User: The target is a DUF285 domain-containing protein from Mycoplasmopsis agalactiae.

Target sequence: MGINREKLTSYWGYAVEPKYNESKTELKVIGWFINKIFDIQIEQIPQSVNKVPALPEYIDSLKNAFKDNLSDNIIGIENWDTKNVTDMSGVFWGAKNFNGNISKWDTSNVETMSSMF

Starting nanobody, numbered sequentially: QVQLVESGGGSVQAGGSLRLSCAASGSTSSIGIYGWFRQAPGKEREGVAALIVSTGTAYYANSVKGRFTVSLDNAKNTVYLQMNSLKPEDTALYYCAAELDSDSDRLSISSFDYWGQGTQVTVSA

Model: The structures and binding effects discussed here are computed predictions, not measurements.

User: The first trial puts lysine in place of Arg106 and leucine in place of Ser108, in the nanobody's CDR3. What happens?

Model: The starting design has no reliable pose, so neither original residue has known contacts. The pair is predicted to be neutral and is not kept. Lys106 lies against target Phe33 and forms a salt bridge with Glu43, while Leu108 meets target Gly13, but these contacts bring no clear gain.

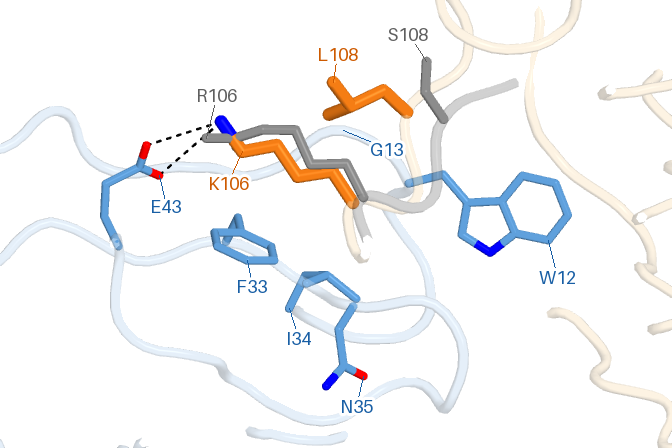
Lysine and leucine at 106 and 108 near target Gly13, Phe33 and Glu43, with old side chains gray, new ones orange and target residues blue. Here and below, any dashes link polar atoms that lie close in one sampled model; a bond that most other predictions lack is treated as absent in the text.

User: What about phenylalanine in place of Leu107, also in CDR3?

Model: Leu107 has no assignable partners in the starting design. This substitution is also predicted to be neutral, and the pose stays uncertain. The baseline is unchanged.

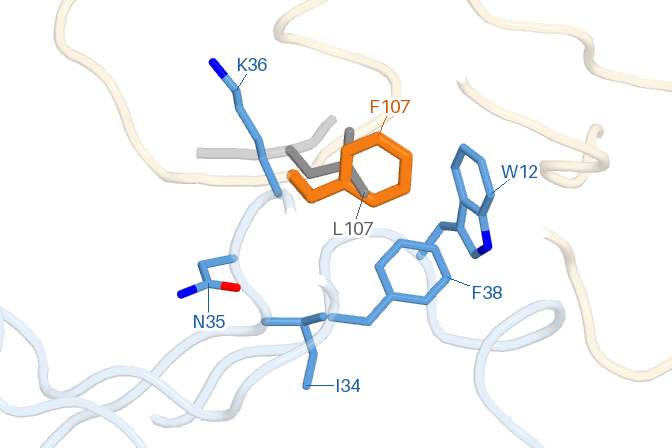
Phenylalanine in place of Leu107, near target Trp12, Ile34 and Phe38.

User: And tyrosine in place of Ser104, in the same loop?

Model: The serine's contacts are likewise unknown. Tyrosine is predicted to be deleterious and is dropped. No dependable pose emerges to explain why.

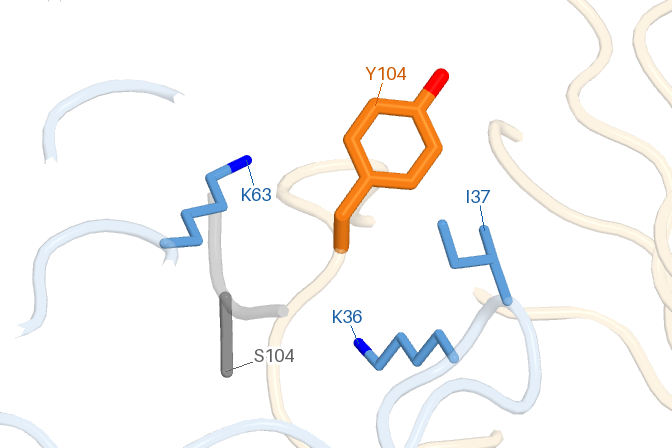
Tyrosine in place of Ser104, near target Lys36, Ile37 and Lys63.

User: Suppose we put aspartate in place of Arg106 and asparagine in place of Leu107?

Model: From the same unsettled start, the predicted effect is deleterious, so neither is kept. The pair reverses a charge and removes a hydrophobic side chain, but the model is too uncertain to implicate either.

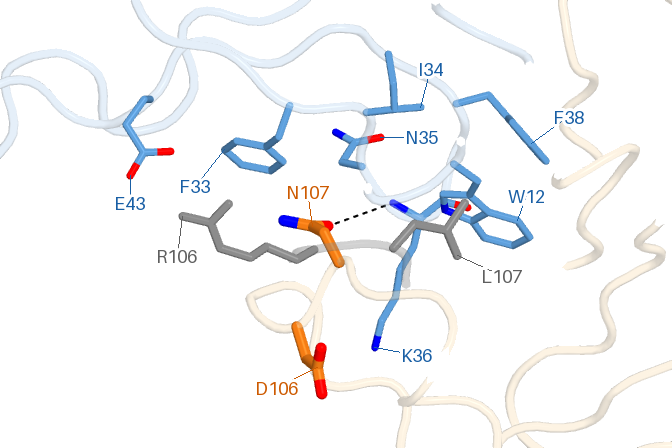
Aspartate and asparagine at 106 and 107, near target Phe33, Phe38 and Glu43.

User: How does tyrosine in place of CDR3's Asp105 fare?

Model: What the aspartate touches is unresolved. Replacing it is predicted to be deleterious, again with no trustworthy pose to interpret. The starting design remains the baseline.

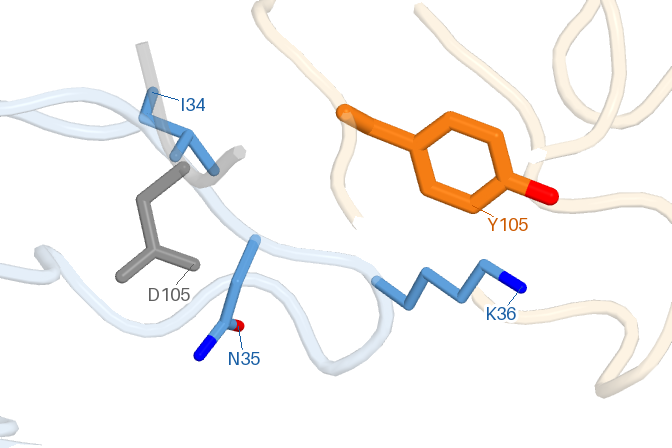
Tyrosine in place of Asp105, near target Ile34, Asn35 and Lys36.

User: What about histidine in place of Ala50, in CDR2, with leucine in place of Ser108?

Model: Neither original residue has defined contacts. This pair is predicted to be strongly beneficial and becomes the baseline. His50 packs against target Trp12 and Phe38 and hydrogen-bonds to the backbone of Lys36, while Leu108 rests on target Gly13. Histidine's polar ring plausibly suits a site offering both aromatic neighbors and exposed backbone. Leu108 also appeared in the neutral first trial, which hints that histidine matters, though neither is tested alone.

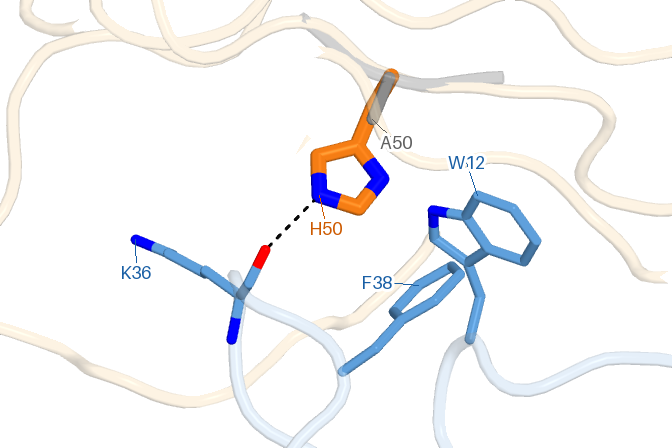
Histidine in place of Ala50, near target Trp12, Lys36 and Phe38.

User: From there, what do valine in place of Leu107 and tyrosine in place of Phe112 do?

Model: Leu107 now nestles among target Trp12, Ile34, Asn35, Lys36 and Phe38, with backbone hydrogen bonds to Gly13 and Ile34. Phe112, also in CDR3, touches target Trp12. The pair is predicted to be strongly deleterious and is discarded. The pose becomes unreliable again. Valine may be too short for leucine's site, or tyrosine's hydroxyl may fit poorly.

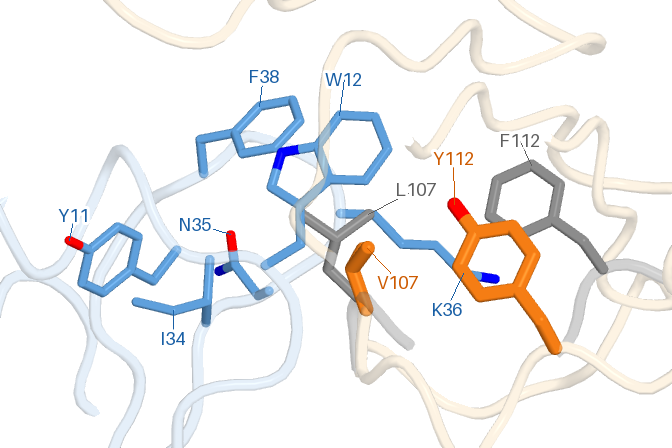
Valine and tyrosine at 107 and 112, near target Trp12, Ile34 and Phe38.

User: And tryptophan in place of Ile33, in CDR1, with asparagine in place of Leu107?

Model: Ile33 leans on target Lys36, and Leu107 occupies the largely hydrophobic site just described. The combination is predicted to be deleterious, so the baseline stands. Trp33 still meets Lys36, but Asn107 only grazes target Gly13, Ala15 and Phe33. The pose shifts, and binder Asp105 loses its hydrogen bonds to target Lys36 and Gln41. A polar amide probably substitutes poorly for leucine, although tryptophan may contribute.

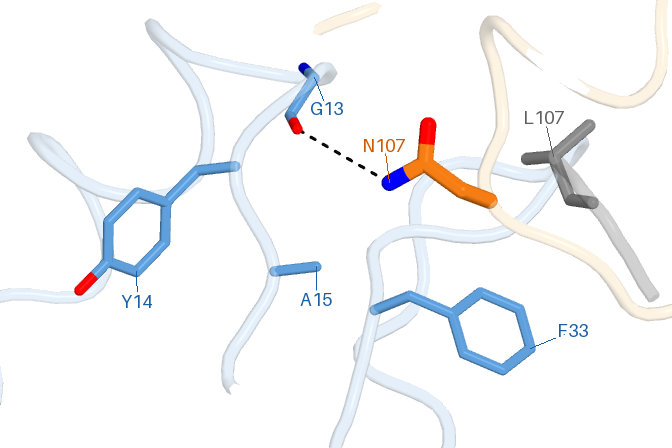
Asparagine in place of Leu107, near target Gly13, Ala15 and Phe33.

User: What happens with asparagine in place of Ser104 and lysine in place of Arg106?

Model: Ser104's backbone hydrogen-bonds to target Lys36, while Arg106 lies on target Phe33 and pairs with Glu43. Together the substitutions are predicted to be beneficial, and both enter the baseline. Asn104 only brushes Lys36, but Lys106 keeps arginine's contacts and adds a backbone hydrogen bond to Lys36. Binder Phe37 and His50 trade target Trp12 for Tyr11, with which His50 forms hydrogen bonds. That reseating may explain the gain, which belongs to the pair.

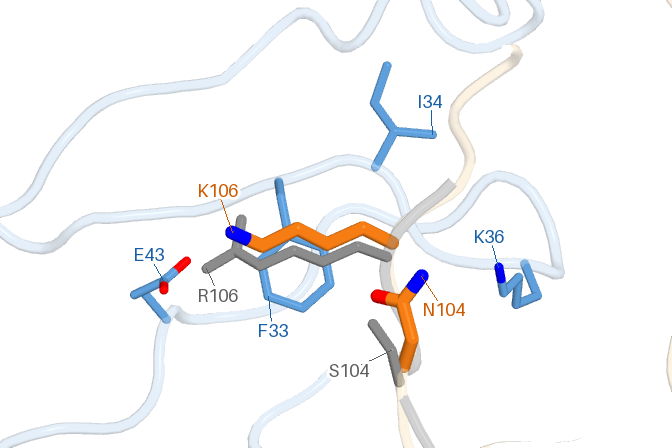
Asparagine and lysine at 104 and 106, near target Phe33, Lys36 and Glu43.

User: How about tryptophan in place of Ile33 and alanine in place of His50?

Model: Ile33 contacts target Lys36. His50 packs against target Tyr11 and Phe38 and hydrogen-bonds to Tyr11 and the Lys36 backbone. The predicted effect is strongly deleterious, and both are rejected. Trp33 still touches Lys36, but Ala50 scarcely reaches the target, and binder Phe37 and Ile52 lose their packing. Removing histidine's ring and hydrogen bonds is a likely cause, though Trp33 also featured in an earlier loss.

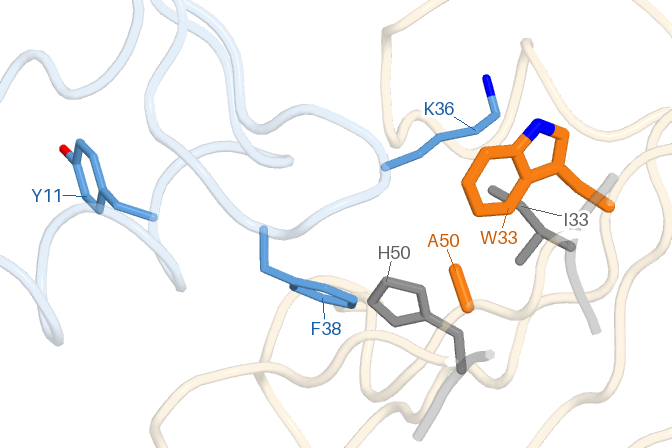
Tryptophan and alanine at 33 and 50, near target Tyr11, Lys36 and Phe38.

User: What does asparagine in place of Ser111, in CDR3, do?

Model: Ser111 has no persistent contact with the target. The substitution is predicted to be beneficial and joins the baseline. Asn111 makes no steady contact either, and hydrogen bonds from binder Asn62 to target Glu6 and from binder Lys106 to target Lys36 disappear. The contacts do not explain the gain.

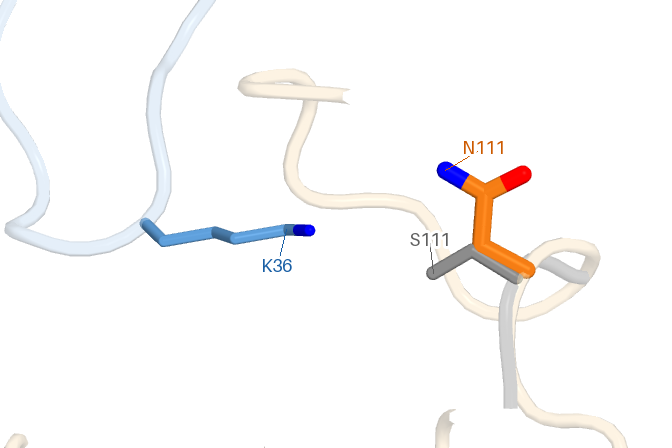
Asparagine in place of Ser111, with target Lys36.

User: And lysine in place of Ile109, in the same loop?

Model: Ile109 packs against target Trp12 and makes a backbone-to-backbone hydrogen bond with Tyr11. Lysine is predicted to be deleterious here and is not kept. It still touches Trp12, but the backbone bond goes, as do the contacts of binder Phe37 with Tyr11 and binder Arg45 with Trp12. A compact, branched side chain may seat this stretch better than a long one.

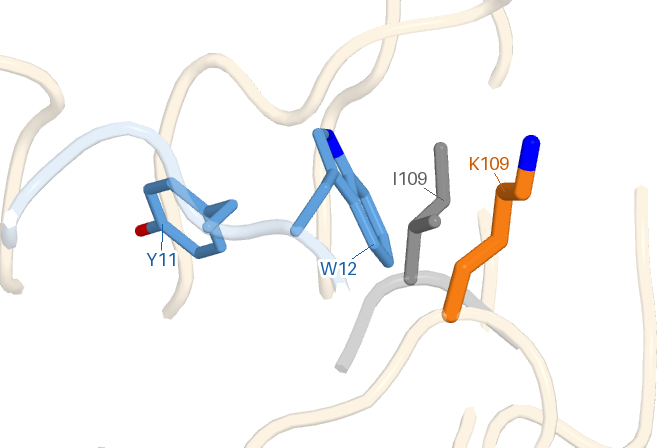
Lysine in place of Ile109, near target Tyr11 and Trp12.

User: What about tyrosine in place of Asp105 with tryptophan in place of Ile109?

Model: Asp105 forms a salt bridge with target Lys63, hydrogen-bonds to Gln41 and the Lys36 backbone, and touches Phe33. Ile109 sits against target Tyr11 and Trp12. The pair is predicted to be strongly deleterious and is dropped. Tyr105 keeps the backbone bond and touches Lys63, but loses the salt bridge and the Gln41 bond. Trp109 finds no lasting contact. Both the lost charge and the added bulk probably matter, and Tyr105 alone was already unfavorable in the starting design.

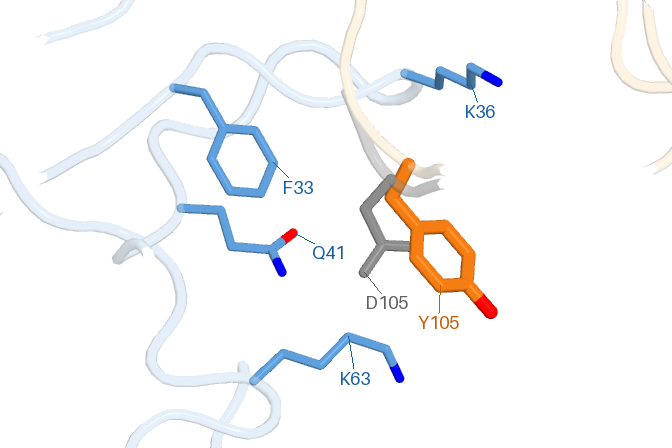
Tyrosine in place of Asp105, near target Phe33, Lys36, Gln41 and Lys63.

User: In CDR2, what follows from leucine in place of Ile52 and asparagine in place of Tyr59?

Model: Ile52 rests on target Lys36, and Tyr59 covers target Ile37 and Phe38. Changing both is predicted to be strongly deleterious, so the baseline holds. Leu52 makes only glancing contact, Asn59 retains just Phe38, and binder His50 loses its hydrogen bonds to target Tyr11. Poorer coverage of this hydrophobic patch is a plausible reason, but the two effects cannot be separated.

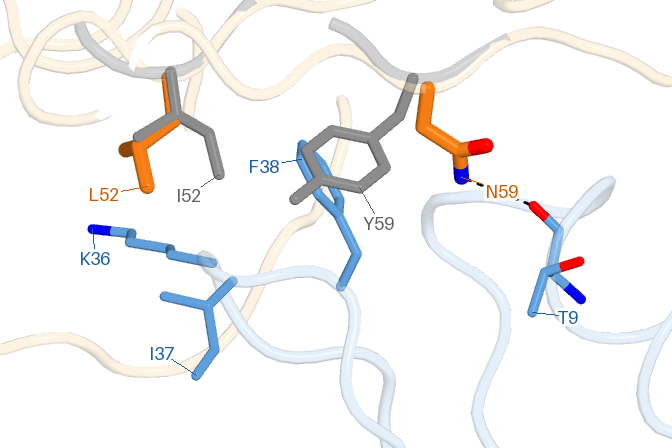
Leucine and asparagine at 52 and 59, near target Lys36, Ile37 and Phe38.

User: And tryptophan in place of both His50 and CDR3's Glu99?

Model: His50 links target Tyr11, Lys36 and Phe38, while Glu99 forms a salt bridge with that same lysine. The double substitution is predicted to be strongly deleterious and is not adopted. Trp50 packs against target Trp12 and Phe38, and Trp99 against Lys36, but histidine's hydrogen bonds and the salt bridge vanish. Bulk apparently cannot make up for these polar interactions.

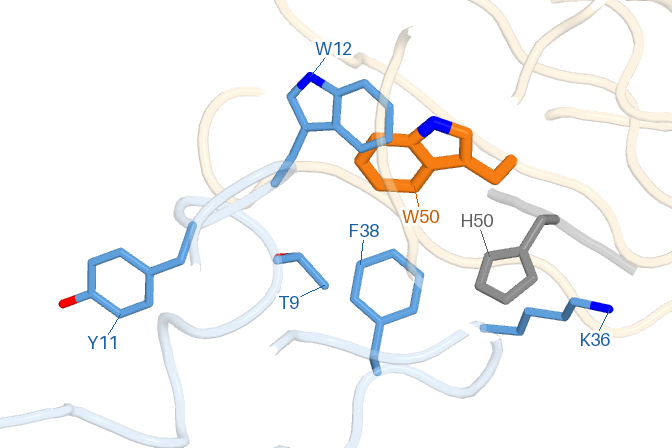
Tryptophan in place of His50, near target Tyr11, Trp12, Lys36 and Phe38.

User: Which design is best overall?

Model: The one carrying His50, Asn104, Lys106, Leu108 and Asn111. Together these are predicted to be strongly beneficial relative to the start, with a confidently modelled interface.

Final sequence: QVQLVESGGGSVQAGGSLRLSCAASGSTSSIGIYGWFRQAPGKEREGVAHLIVSTGTAYYANSVKGRFTVSLDNAKNTVYLQMNSLKPEDTALYYCAAELDSDNDKLLISNFDYWGQGTQVTVSA

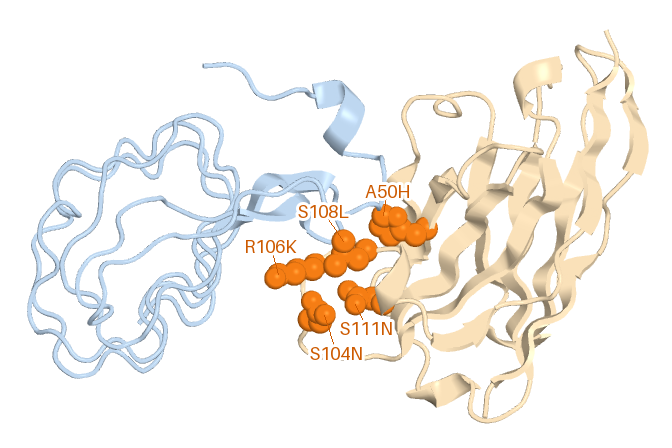
The final complex, with the target pale blue, the binder pale orange and the substituted side chains as orange spheres.

User: What does this target want from a binder?

Model: The predictions favor surrounding target Lys36, with binder Ile33 and Ile52 packing against it and Glu99 balancing its charge. At binder position 50 they favor histidine, which both packs and hydrogen-bonds among target Tyr11, Lys36 and Phe38. Binder Tyr59 supplies an aromatic cover for target Ile37 and Phe38.

In CDR3, they favor an acid at 105 for target Lys63 and Gln41, and a base at 106 for target Glu43. Hydrophobic Leu107 and Ile109 pack against the target while their backbones pair with its Ile34 and Tyr11, and Leu108 covers its Gly13. Asparagine is favored at 104, alongside Lys106, and at 111, for unclear reasons.

The predictions argue against shorter or polar residues at 107, lysine or tryptophan at 109, and trading His50, Glu99 or Asp105 for large aromatics. Much of this evidence comes from paired substitutions, so individual preferences remain inferences.